Predicted effects of residue changes in a nanobody against a VapC family toxin

The target is a type II toxin-antitoxin system VapC family toxin from Brevundimonas.

Target sequence: MFYLDASIIVASVIREARTADVQDWWEAQRSDITFSAWTLTESISALSLRLRNGSITAAEKQNAVGFIRRIPNSYQRVPISEAHFLTAMRYTDQHELGLRAGDALHVAIAADFQHVVVTLDKKMADAANRLGVQVLLL

Starting nanobody, numbered like the target from 1 straight along the chain: QVQLVESGGGLVQAGGSLRLSCAASGSNFSVYTMGWYRQAPGKQRDFLAVIRVSGKTEYADSVKGRFTISRDNAKNTAYLQMNSLKVEDTAVYYCAAGASFLSKPDYWGQGTQVTVSS

Here is the predicted structure of the unmutated complex.
């Protein structure tokens, strides 16, 4: 099972350099895709930031949010627990990893379910690998 | 949010060719997978072809080698080139758009009639 972080969602719903590659990868793996409520929240937050800084238009954001709302109709959501936050706290306490709180939560959730974390973020992928969590950098 | 308008349908003799166009209005054509479907009277809507953002294509077996899907992102348009048309190809042809990672198209055009006479 592949656990998606927000970078994969955003690249799929907004035109970026990696959109074509990420969409093709996702289509090839569609039976093995998972995500969490944190994936959705962080994705919407990232889109709101892009609207505020002028990188996308209101129409582009509205369309992207529409795609995100339909993801749960096709894919399984993994549950989040307090234990995931405690694990994430231990991960981000390891300062040499440079793993930010939001990314640490993705890694903690995926680790609990023994899923492969999928991301476009090299620093997150390097940190997950050093933690012994399976990771795929696209 | 996206509107799709098909054109290029009409009457053609068997063995002939038609090129269908699907003009998309809206800001996000470049993130959509585009597809073509058809529906004959009294039948279910059939998948024909899809073209992804990457340019990768897939075809139904019934049209492989005869139909070609393409896209022009600068014009926000998808095309279906239909060659070696048969009477059995008579149907209403629909353009569709959606994300490749979602199961169903999100948007449909109104359809264009294609009639193949012998």
């Amino acid at each position: 099972m592949f656990y998606l972080d927000a970078s994969i969602i955003v690249a799929s719903v907004i035109r970026e350099a990696r959109t074509a590659d990420v969409q093709d990868w996702w289509e090839a793996q569609r039976s093995d895709i998972t995500f969490s409520a944190w994936t959705l929240t962080e994705s919407i937050s990232a889109l709101s930031l892009r609207l505020r800084n002028g990188s996308i238009t209101a129409a582009e954001k509205q369309n992207a949010v529409g795609f995100i709302r339909r993801i749960p109709n096709s894919y399984q959501r993994v549950p989040i627990s307090e234990a995931h936050f405690l694990t994430a706290m231990r991960y981000t306490d390891q300062h040499e990893l440079g793993l930010r709180a939001g990314d640490a939560l993705h890694v903690a959730i995926a680790a609990d379910f023994q899923h492969v974390v999928v991301t476009l973020d090299k620093k997150m992928a390097d940190a997950a690998n050093r933690l012994g969590v399976q990771v795929l950098l696209l | 949010q996206v509107q799709l308008v098909e054109s290029g349908g009409g009457l053609v003799q068997a063995g002939g060719s038609l090129r269908l166009s699907c003009a998309a209005s809206g800001s996000n054509f470049s993130v959509y997978t585009m597809g073509w479907y058809r529906q004959a009277p009294g039948k279910q809507r059939d998948f024909l072809a899809v073209i992804r953002v990457s340019g990768k294509t897939e075809y139904a077996d019934s049209v492989k080698g005869r139909f070609t899907i393409s896209r022009d992102n600068a014009k926000n348009t998808a095309y279906l080139q239909m060659n070696s048309l048969k009477v059995e190809d008579t149907a209403v042809y629909y353009c569709a758009a959606g994300a490749s990672f979602l199961s169903k198209p999100d948007y449909w055009g109104q359809g264009t009639q294609v009639t193949v006479s012998s």

All structures and binding outcomes described here come from computer prediction; none has been measured.

The first mutant joins S54R in CDR2 with F101R in CDR3. It is predicted to be strongly deleterious, so the starting nanobody remains the best design so far. In that design, S54 hydrogen-bonds to target D24, while F101 packs against target S12, Q23 and W26 and its backbone hydrogen-bonds to Y75. The mutant's pose is too uncertain to read any new contacts. A likely reason is that a charged arginine is a poor replacement for an aromatic ring resting against W26, though the pair of changes can't be separated.

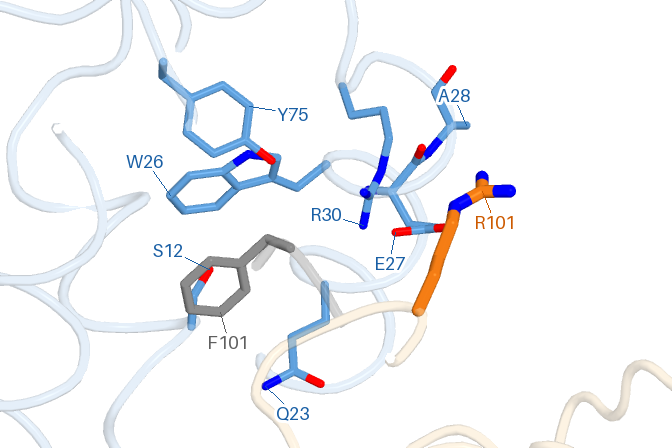
Close-up of F101R laid onto the earlier design's pose, with the old side chain in gray, the new one in orange and target residues including S12, Q23, W26 and Y75 in blue. Here and below, any dashes link polar atoms that lie close in one sampled model; some don't hold up in repeat predictions, and the text doesn't count them.

Next come two CDR2 changes, V53D+K56H. By the score this mutant is far inferior to the best design so far, which is kept. V53 packs on target A20, a small apolar residue, and K56 forms a salt bridge with target D24. Neither new side chain can be placed with confidence. Charge offers a plausible explanation: D53 brings a negative charge into a loop that faces the acidic D24, while K56H gives up a lysine that is firmly positive. How much each change contributes is unknown.

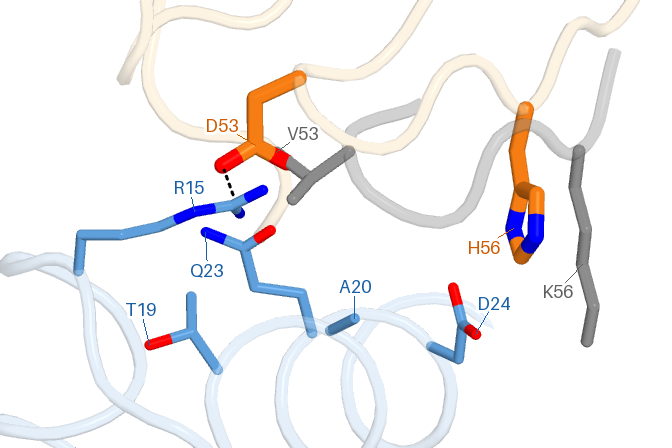
Close-up of V53D and K56H, with target residues R15, T19, A20, Q23 and D24.

Y32D+F101I changes CDR1 and CDR3 together, and is predicted to be very harmful. The best design so far does not change. Y32 hydrogen-bonds to target N63 and packs on target F67; F101 has the contacts with S12, Q23, W26 and Y75 already described. The prediction gives no dependable position for D32 or I101. Both changes remove an aromatic ring, and D32 also puts a charge where Y32 lay against F67, which probably suits that greasy surface badly.

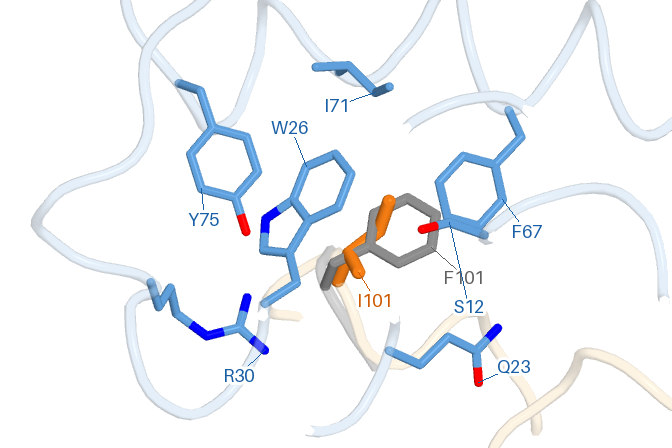
Close-up of F101I, with target residues S12, Q23, W26, R30, F67, I71 and Y75.

The mutant R52Y+S103N is also predicted to be strongly deleterious, and is not carried forward. R52, in CDR2, makes salt bridges with target D24 and E27 and packs on E27. S103, in CDR3, has only fleeting contact with target R30 and S74. The mutant's contacts can't be read reliably, but tyrosine has no positive charge to pair with two acids. That makes R52Y the likelier source of the harm, without proving it.

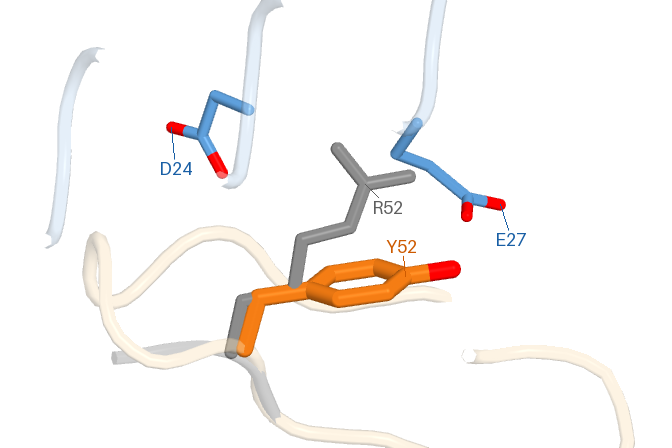
Close-up of R52Y laid onto the earlier design's pose, with target residues D24 and E27.

With F101V+D106E, both in CDR3, the result is again far inferior by the score, and the best design so far stands. This time the contacts are visible. V101 still packs on target W26 and now reaches I71, and its backbone keeps the hydrogen bond to Y75, but S12 and Q23 are lost. E106 keeps the salt bridge that D106 makes with target R70, while D106's packing on F67 gives way to packing on R70. Elsewhere, R52 loses its salt bridge with E27. Valine is smaller than phenylalanine and probably fills this site less well, but D106E may share the blame.

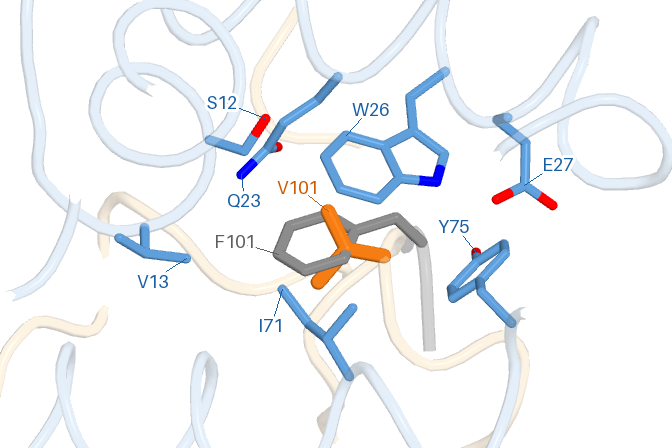
Close-up of F101V, with target residues S12, V13, Q23, W26, E27, I71 and Y75.

F101Q+S103Y is predicted to be deleterious, though less severely than the mutants before it. The best design so far is retained. Q101 keeps W26 and the backbone hydrogen bond to Y75 but no longer packs on S12 or Q23. Y103 turns the fleeting contact of S103 into real packing on target S74. That gain evidently doesn't rescue the mutant, perhaps because a polar glutamine is a weaker partner for W26 than an aromatic ring.

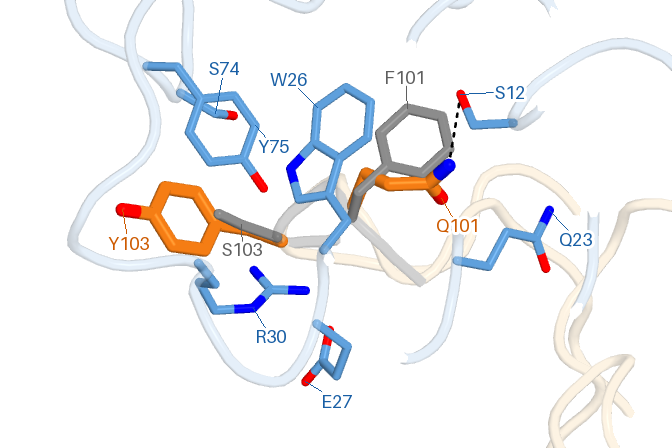
Close-up of F101Q and S103Y, with target residues S12, Q23, W26, E27, R30, S74 and Y75.

F101V+L102V trims two neighboring CDR3 residues at once, and the mutant is predicted to be very harmful. Nothing is carried forward. Before the changes, F101 covers S12, Q23 and W26, while L102 packs on target F67, R70 and I71. No reliable pose shows what the two valines do instead. Both remain apolar, so lost size is the simplest explanation, and it could apply to either position or to both.

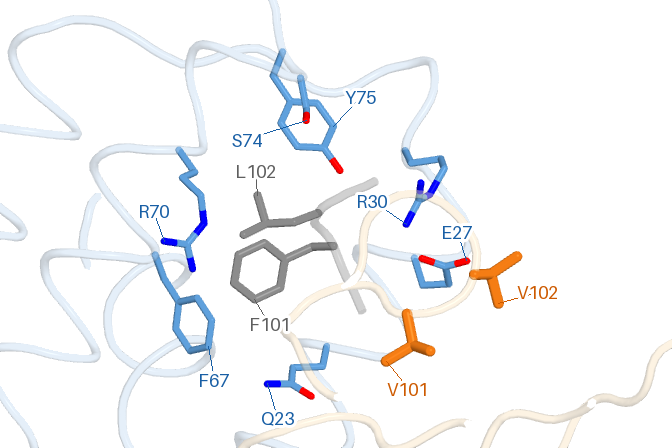
Close-up of F101V and L102V laid onto the earlier design's pose, with target residues Q23, E27, R30, F67, R70, S74 and Y75.

In S54T+L102Q, a mild CDR2 change is paired with a less conservative one in CDR3. The mutant is far inferior by the score, and the best design so far holds its place. S54 hydrogen-bonds to target D24, and threonine keeps the hydroxyl group that could do the same. L102 packs on F67, R70 and I71, where glutamine puts a polar group against largely apolar neighbors. L102Q therefore looks the more likely problem, but the new pose is too uncertain to confirm it.

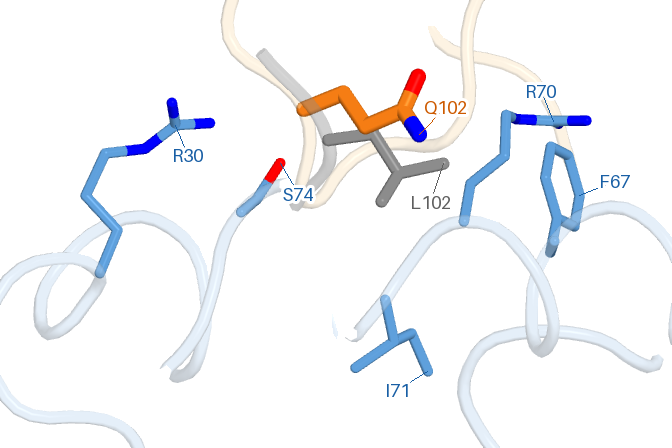
Close-up of L102Q laid onto the earlier design's pose, with target residues R30, F67, R70, I71 and S74.

N28I+F101V combines a CDR1 change with the valine already seen in CDR3. It is predicted to be strongly deleterious, leaving the best design so far as it was. I28 packs on target E60 and N63 just as N28 does. V101 keeps W26 and the backbone hydrogen bond to Y75, and gains F67, but loses S12 and Q23. V31 picks up V13, whereas Y32 no longer packs on F67. Because the contacts at position 28 are unchanged, the smaller side chain at 101 is the more probable cause.

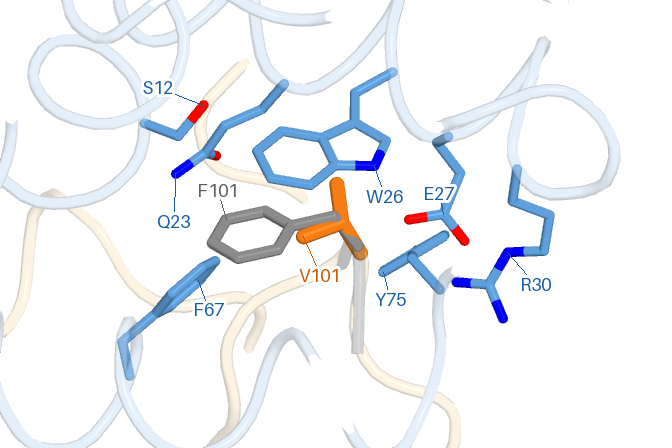
Close-up of F101V, with target residues S12, Q23, W26, E27, R30, F67 and Y75.

S54R+S100R places one new arginine in CDR2 and another in CDR3. This, too, is predicted to be very harmful, and the best design so far is unchanged. S54 hydrogen-bonds to D24, and the backbone of S100 hydrogen-bonds to target R30. Neither arginine has a trustworthy position. R100 would bring a second positive charge close to R30, which may be unfavorable. At position 54, an arginine could in principle pair with D24, so charge alone doesn't account for the result there.

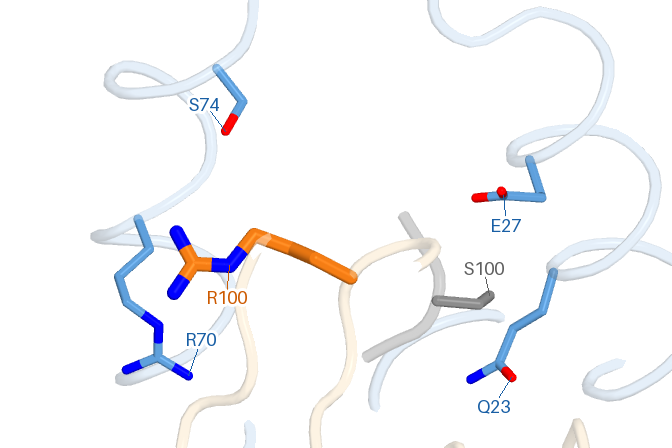
Close-up of S100R laid onto the earlier design's pose, with target residues Q23, E27, R70 and S74.

K56S+A99P, in CDR2 and CDR3, is predicted to be neutral. With no gain to carry forward, the best design so far stays in place. S56 has no lasting contact with the target, so the packing and salt bridge that K56 makes with D24 are gone. P99 packs on target F67, as A99 does, and the neighboring F101 gains V13 and I71. The extra apolar contacts may offset the lost salt bridge, though the two changes are never tested apart.

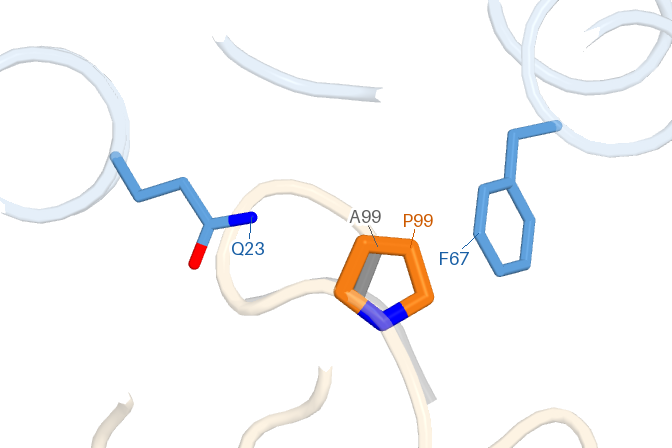
Close-up of A99P, with target residues Q23 and F67.

N28F+S103G brings a large aromatic residue into CDR1 and the smallest residue into CDR3. The mutant is predicted to be beneficial and becomes the best design so far, with both changes carried forward. N28 packs on target E60 and N63; F28 keeps both and adds A59. S103 has only glancing contact with R30 and S74, and G103 has none that lasts. The wider apolar surface of phenylalanine is the likelier source of the gain, but a contribution from glycine can't be excluded.

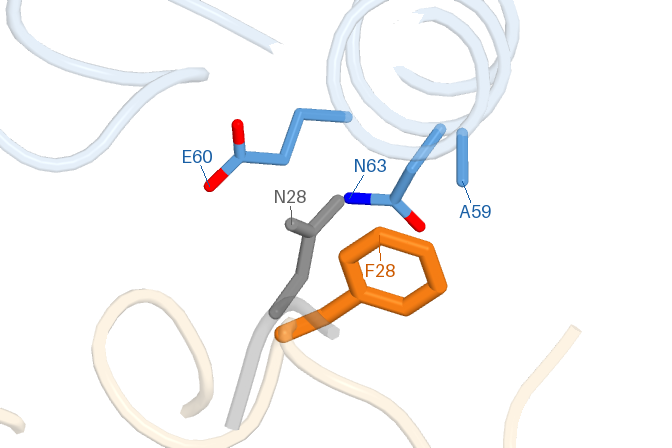
Close-up of N28F, with target residues A59, E60 and N63.

Built on that design, G98K+F101V is predicted to be deleterious, and neither change is kept. G98 has no steady contact with the target, while K98 forms a salt bridge with target E27. S100 also gains a hydrogen bond to Q23. V101, however, packs on W26 and F67 and loses S12 and Q23, although its backbone still hydrogen-bonds to Y75. The new charge pair apparently doesn't make up for the loss of the larger aromatic side chain.

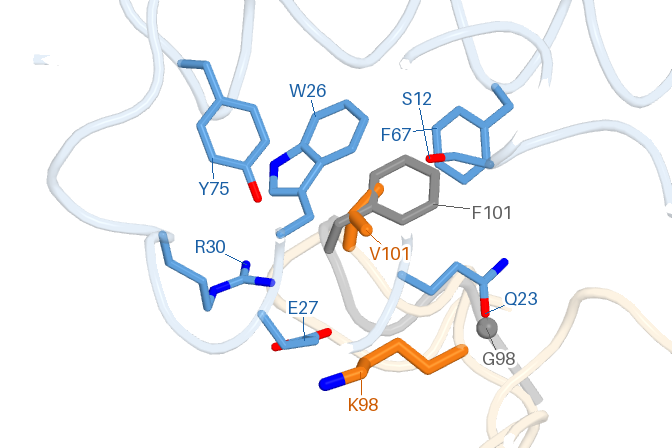
Close-up of F101V and G98K, with target residues S12, Q23, W26, E27, R30, F67 and Y75.

Y32K+L102T alters CDR1 and CDR3, and by the score it is far inferior to the best design so far, which remains in use. Y32 hydrogen-bonds to N63 and packs on F67. L102 also packs on F67, along with R70 and I71. The prediction does not settle on a clear pose for K32 or T102. Both changes make the surface around F67 more polar, which is a reasonable explanation for the drop, but the harm can't be assigned to one of them.

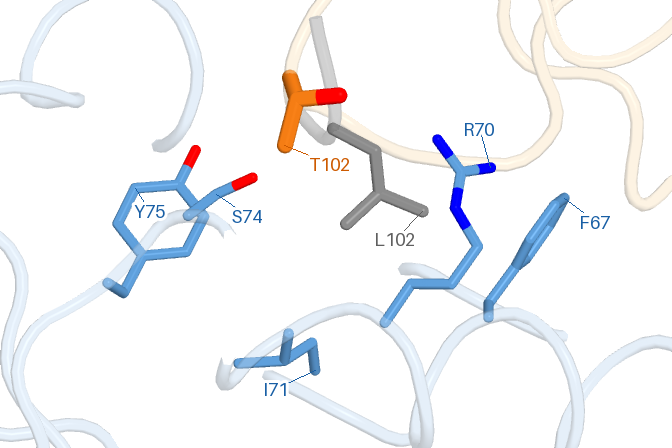
Close-up of L102T laid onto the earlier design's pose, with target residues F67, R70, I71, S74 and Y75.

V31H+L102Q is likewise predicted to be strongly deleterious, and is dropped. V31, in CDR1, packs on target I14 and R15, and its backbone hydrogen-bonds to Q23. L102 has the apolar contacts just described. Neither replacement has a dependable pose. Each exchanges an apolar side chain for a polar one, which probably weakens packing on I14 or I71. L102Q also appeared in an earlier losing mutant, but always with a partner, so its own effect remains open.

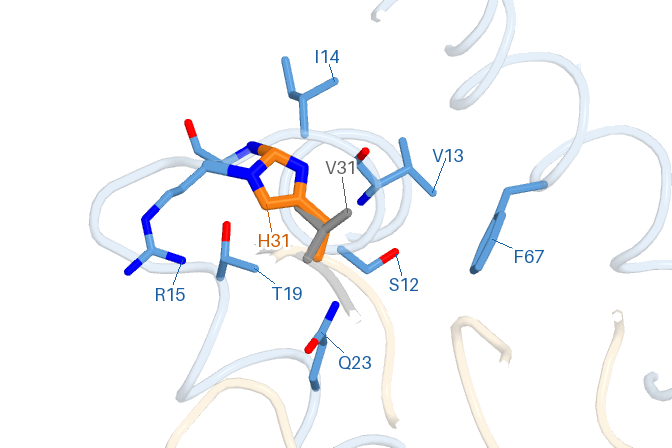
Close-up of V31H, with target residues S12, V13, I14, R15, T19, Q23 and F67.

V31W+L102I keeps both positions apolar, yet the mutant is predicted to be very harmful. The best design so far is still the one with F28 and G103. The contacts being replaced are those of V31 with I14, R15 and Q23, and those of L102 with F67, R70 and I71. The new ones can't be read with confidence. Tryptophan is much larger than valine and may not fit in the same space, while isoleucine differs from leucine only in shape. That points toward V31W, but only tentatively.

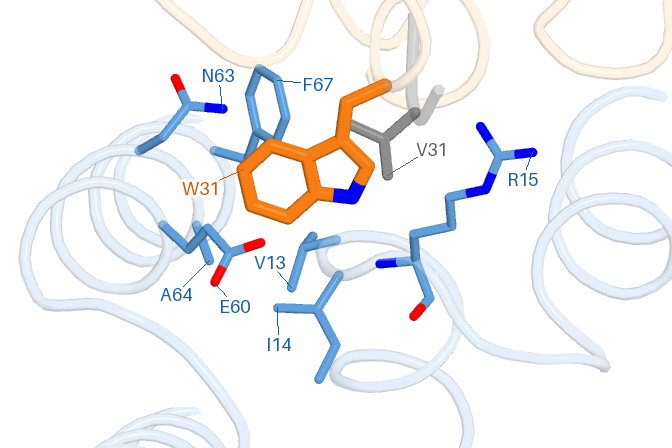
Close-up of V31W, with target residues V13, I14, R15, E60, N63, A64 and F67.

F28L+L102V shortens a side chain in CDR1 and another in CDR3. It is predicted to be strongly deleterious, so F28 and L102 both stay. L28 packs on E60 and N63 but loses A59. V102 gives up its packing on F67, R70 and I71, and its backbone instead hydrogen-bonds to S74. Two other hydrogen bonds appear, from S27 to E60 and from Y107 to N63. They evidently don't compensate, and the loss of apolar contact at both changed positions is the likely reason.

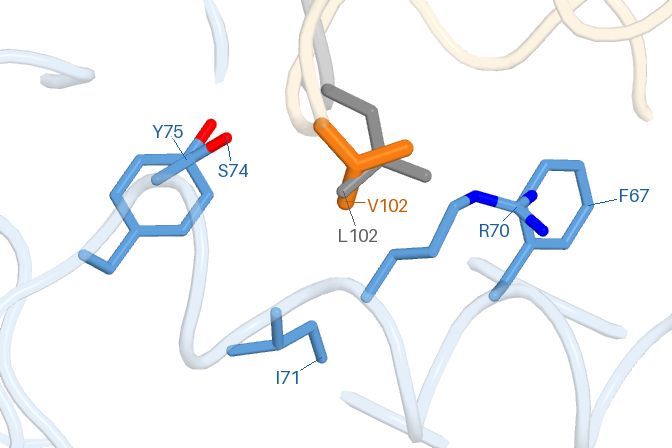
Close-up of L102V, with target residues F67, R70, I71, S74 and Y75.

A99N+S100P changes two adjacent CDR3 residues. The mutant is superior by the score and replaces the best design so far, carrying both changes forward. N99 packs on F67, as A99 does. S100 has only slight contact with Q23 and E27, whereas P100 packs on S12, Q23 and F67, and its backbone hydrogen-bonds to R30. F101 gains V13, F67 and I68 but loses Q23. There are other costs: S30 no longer packs on R15, nor L102 on F67. The added contact from proline and F101 probably outweighs them, although the share due to A99N is unknown.

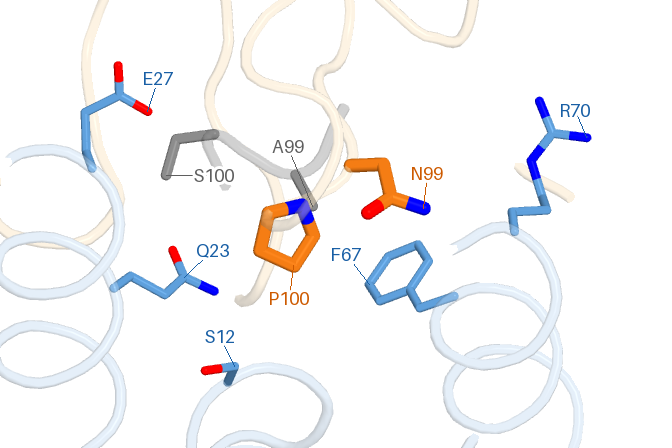
Close-up of S100P and A99N, with target residues S12, Q23, E27, F67 and R70.

No further mutants follow, so this is the overall best design. It differs from the starting nanobody by N28F, A99N, S100P and S103G, and is predicted to be far superior to it.

Final design: QVQLVESGGGLVQAGGSLRLSCAASGSFFSVYTMGWYRQAPGKQRDFLAVIRVSGKTEYADSVKGRFTISRDNAKNTAYLQMNSLKVEDTAVYYCAAGNPFLGKPDYWGQGTQVTVSS

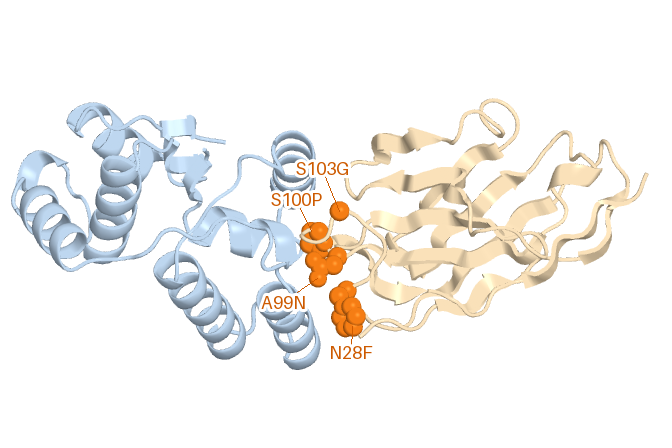
The whole final complex, with the target in pale blue, the binder in pale orange and the side chains that differ from the start as orange spheres.

What this target wants from a binder, as far as these predictions show, is an apolar CDR3 flanked by well-placed charged and polar groups. F101 is the center of it. In the final design it packs on S12, V13, W26, F67, I68 and I71, and every mutant that replaces it with R, I, V or Q is predicted to be worse. Each carried a second change, but the pattern favors a large aromatic residue here. Beside it, position 100 favors proline over arginine, and position 99 accepts alanine, proline or asparagine against F67.

Leucine is the safest choice at 102. Mutants with V, Q, T or I there all do far worse, again always with a partner change, even though L102 packs only on P72 in the final pose.

In CDR1, the predictions favor phenylalanine at 28, next to A59 and N63. They also favor keeping V31, which packs on I14, R15 and F67, and Y32, which combines a hydrogen bond to N63 with packing on F67. Avoid a charge at 32, and be wary of histidine or a bulky tryptophan at 31.

CDR2 faces the acidic D24 and E27. A positive residue at 52 suits them, as does a small hydrogen-bonding serine at 54, and an apolar valine at 53 fits against A20. An acid at 53 is best avoided. K56 pairs with D24, but its loss can apparently be tolerated, since K56S came out neutral alongside A99P. On the other side of the site, D106 pairs with R70; glutamate keeps that pairing, but only in a mutant that fares much worse, so aspartate is the safer choice.

The broader lesson is that a new salt bridge or hydrogen bond did not rescue any mutant that lost apolar contact at 101 or 102. The predictions favor securing that packing first and adding polar contacts around it.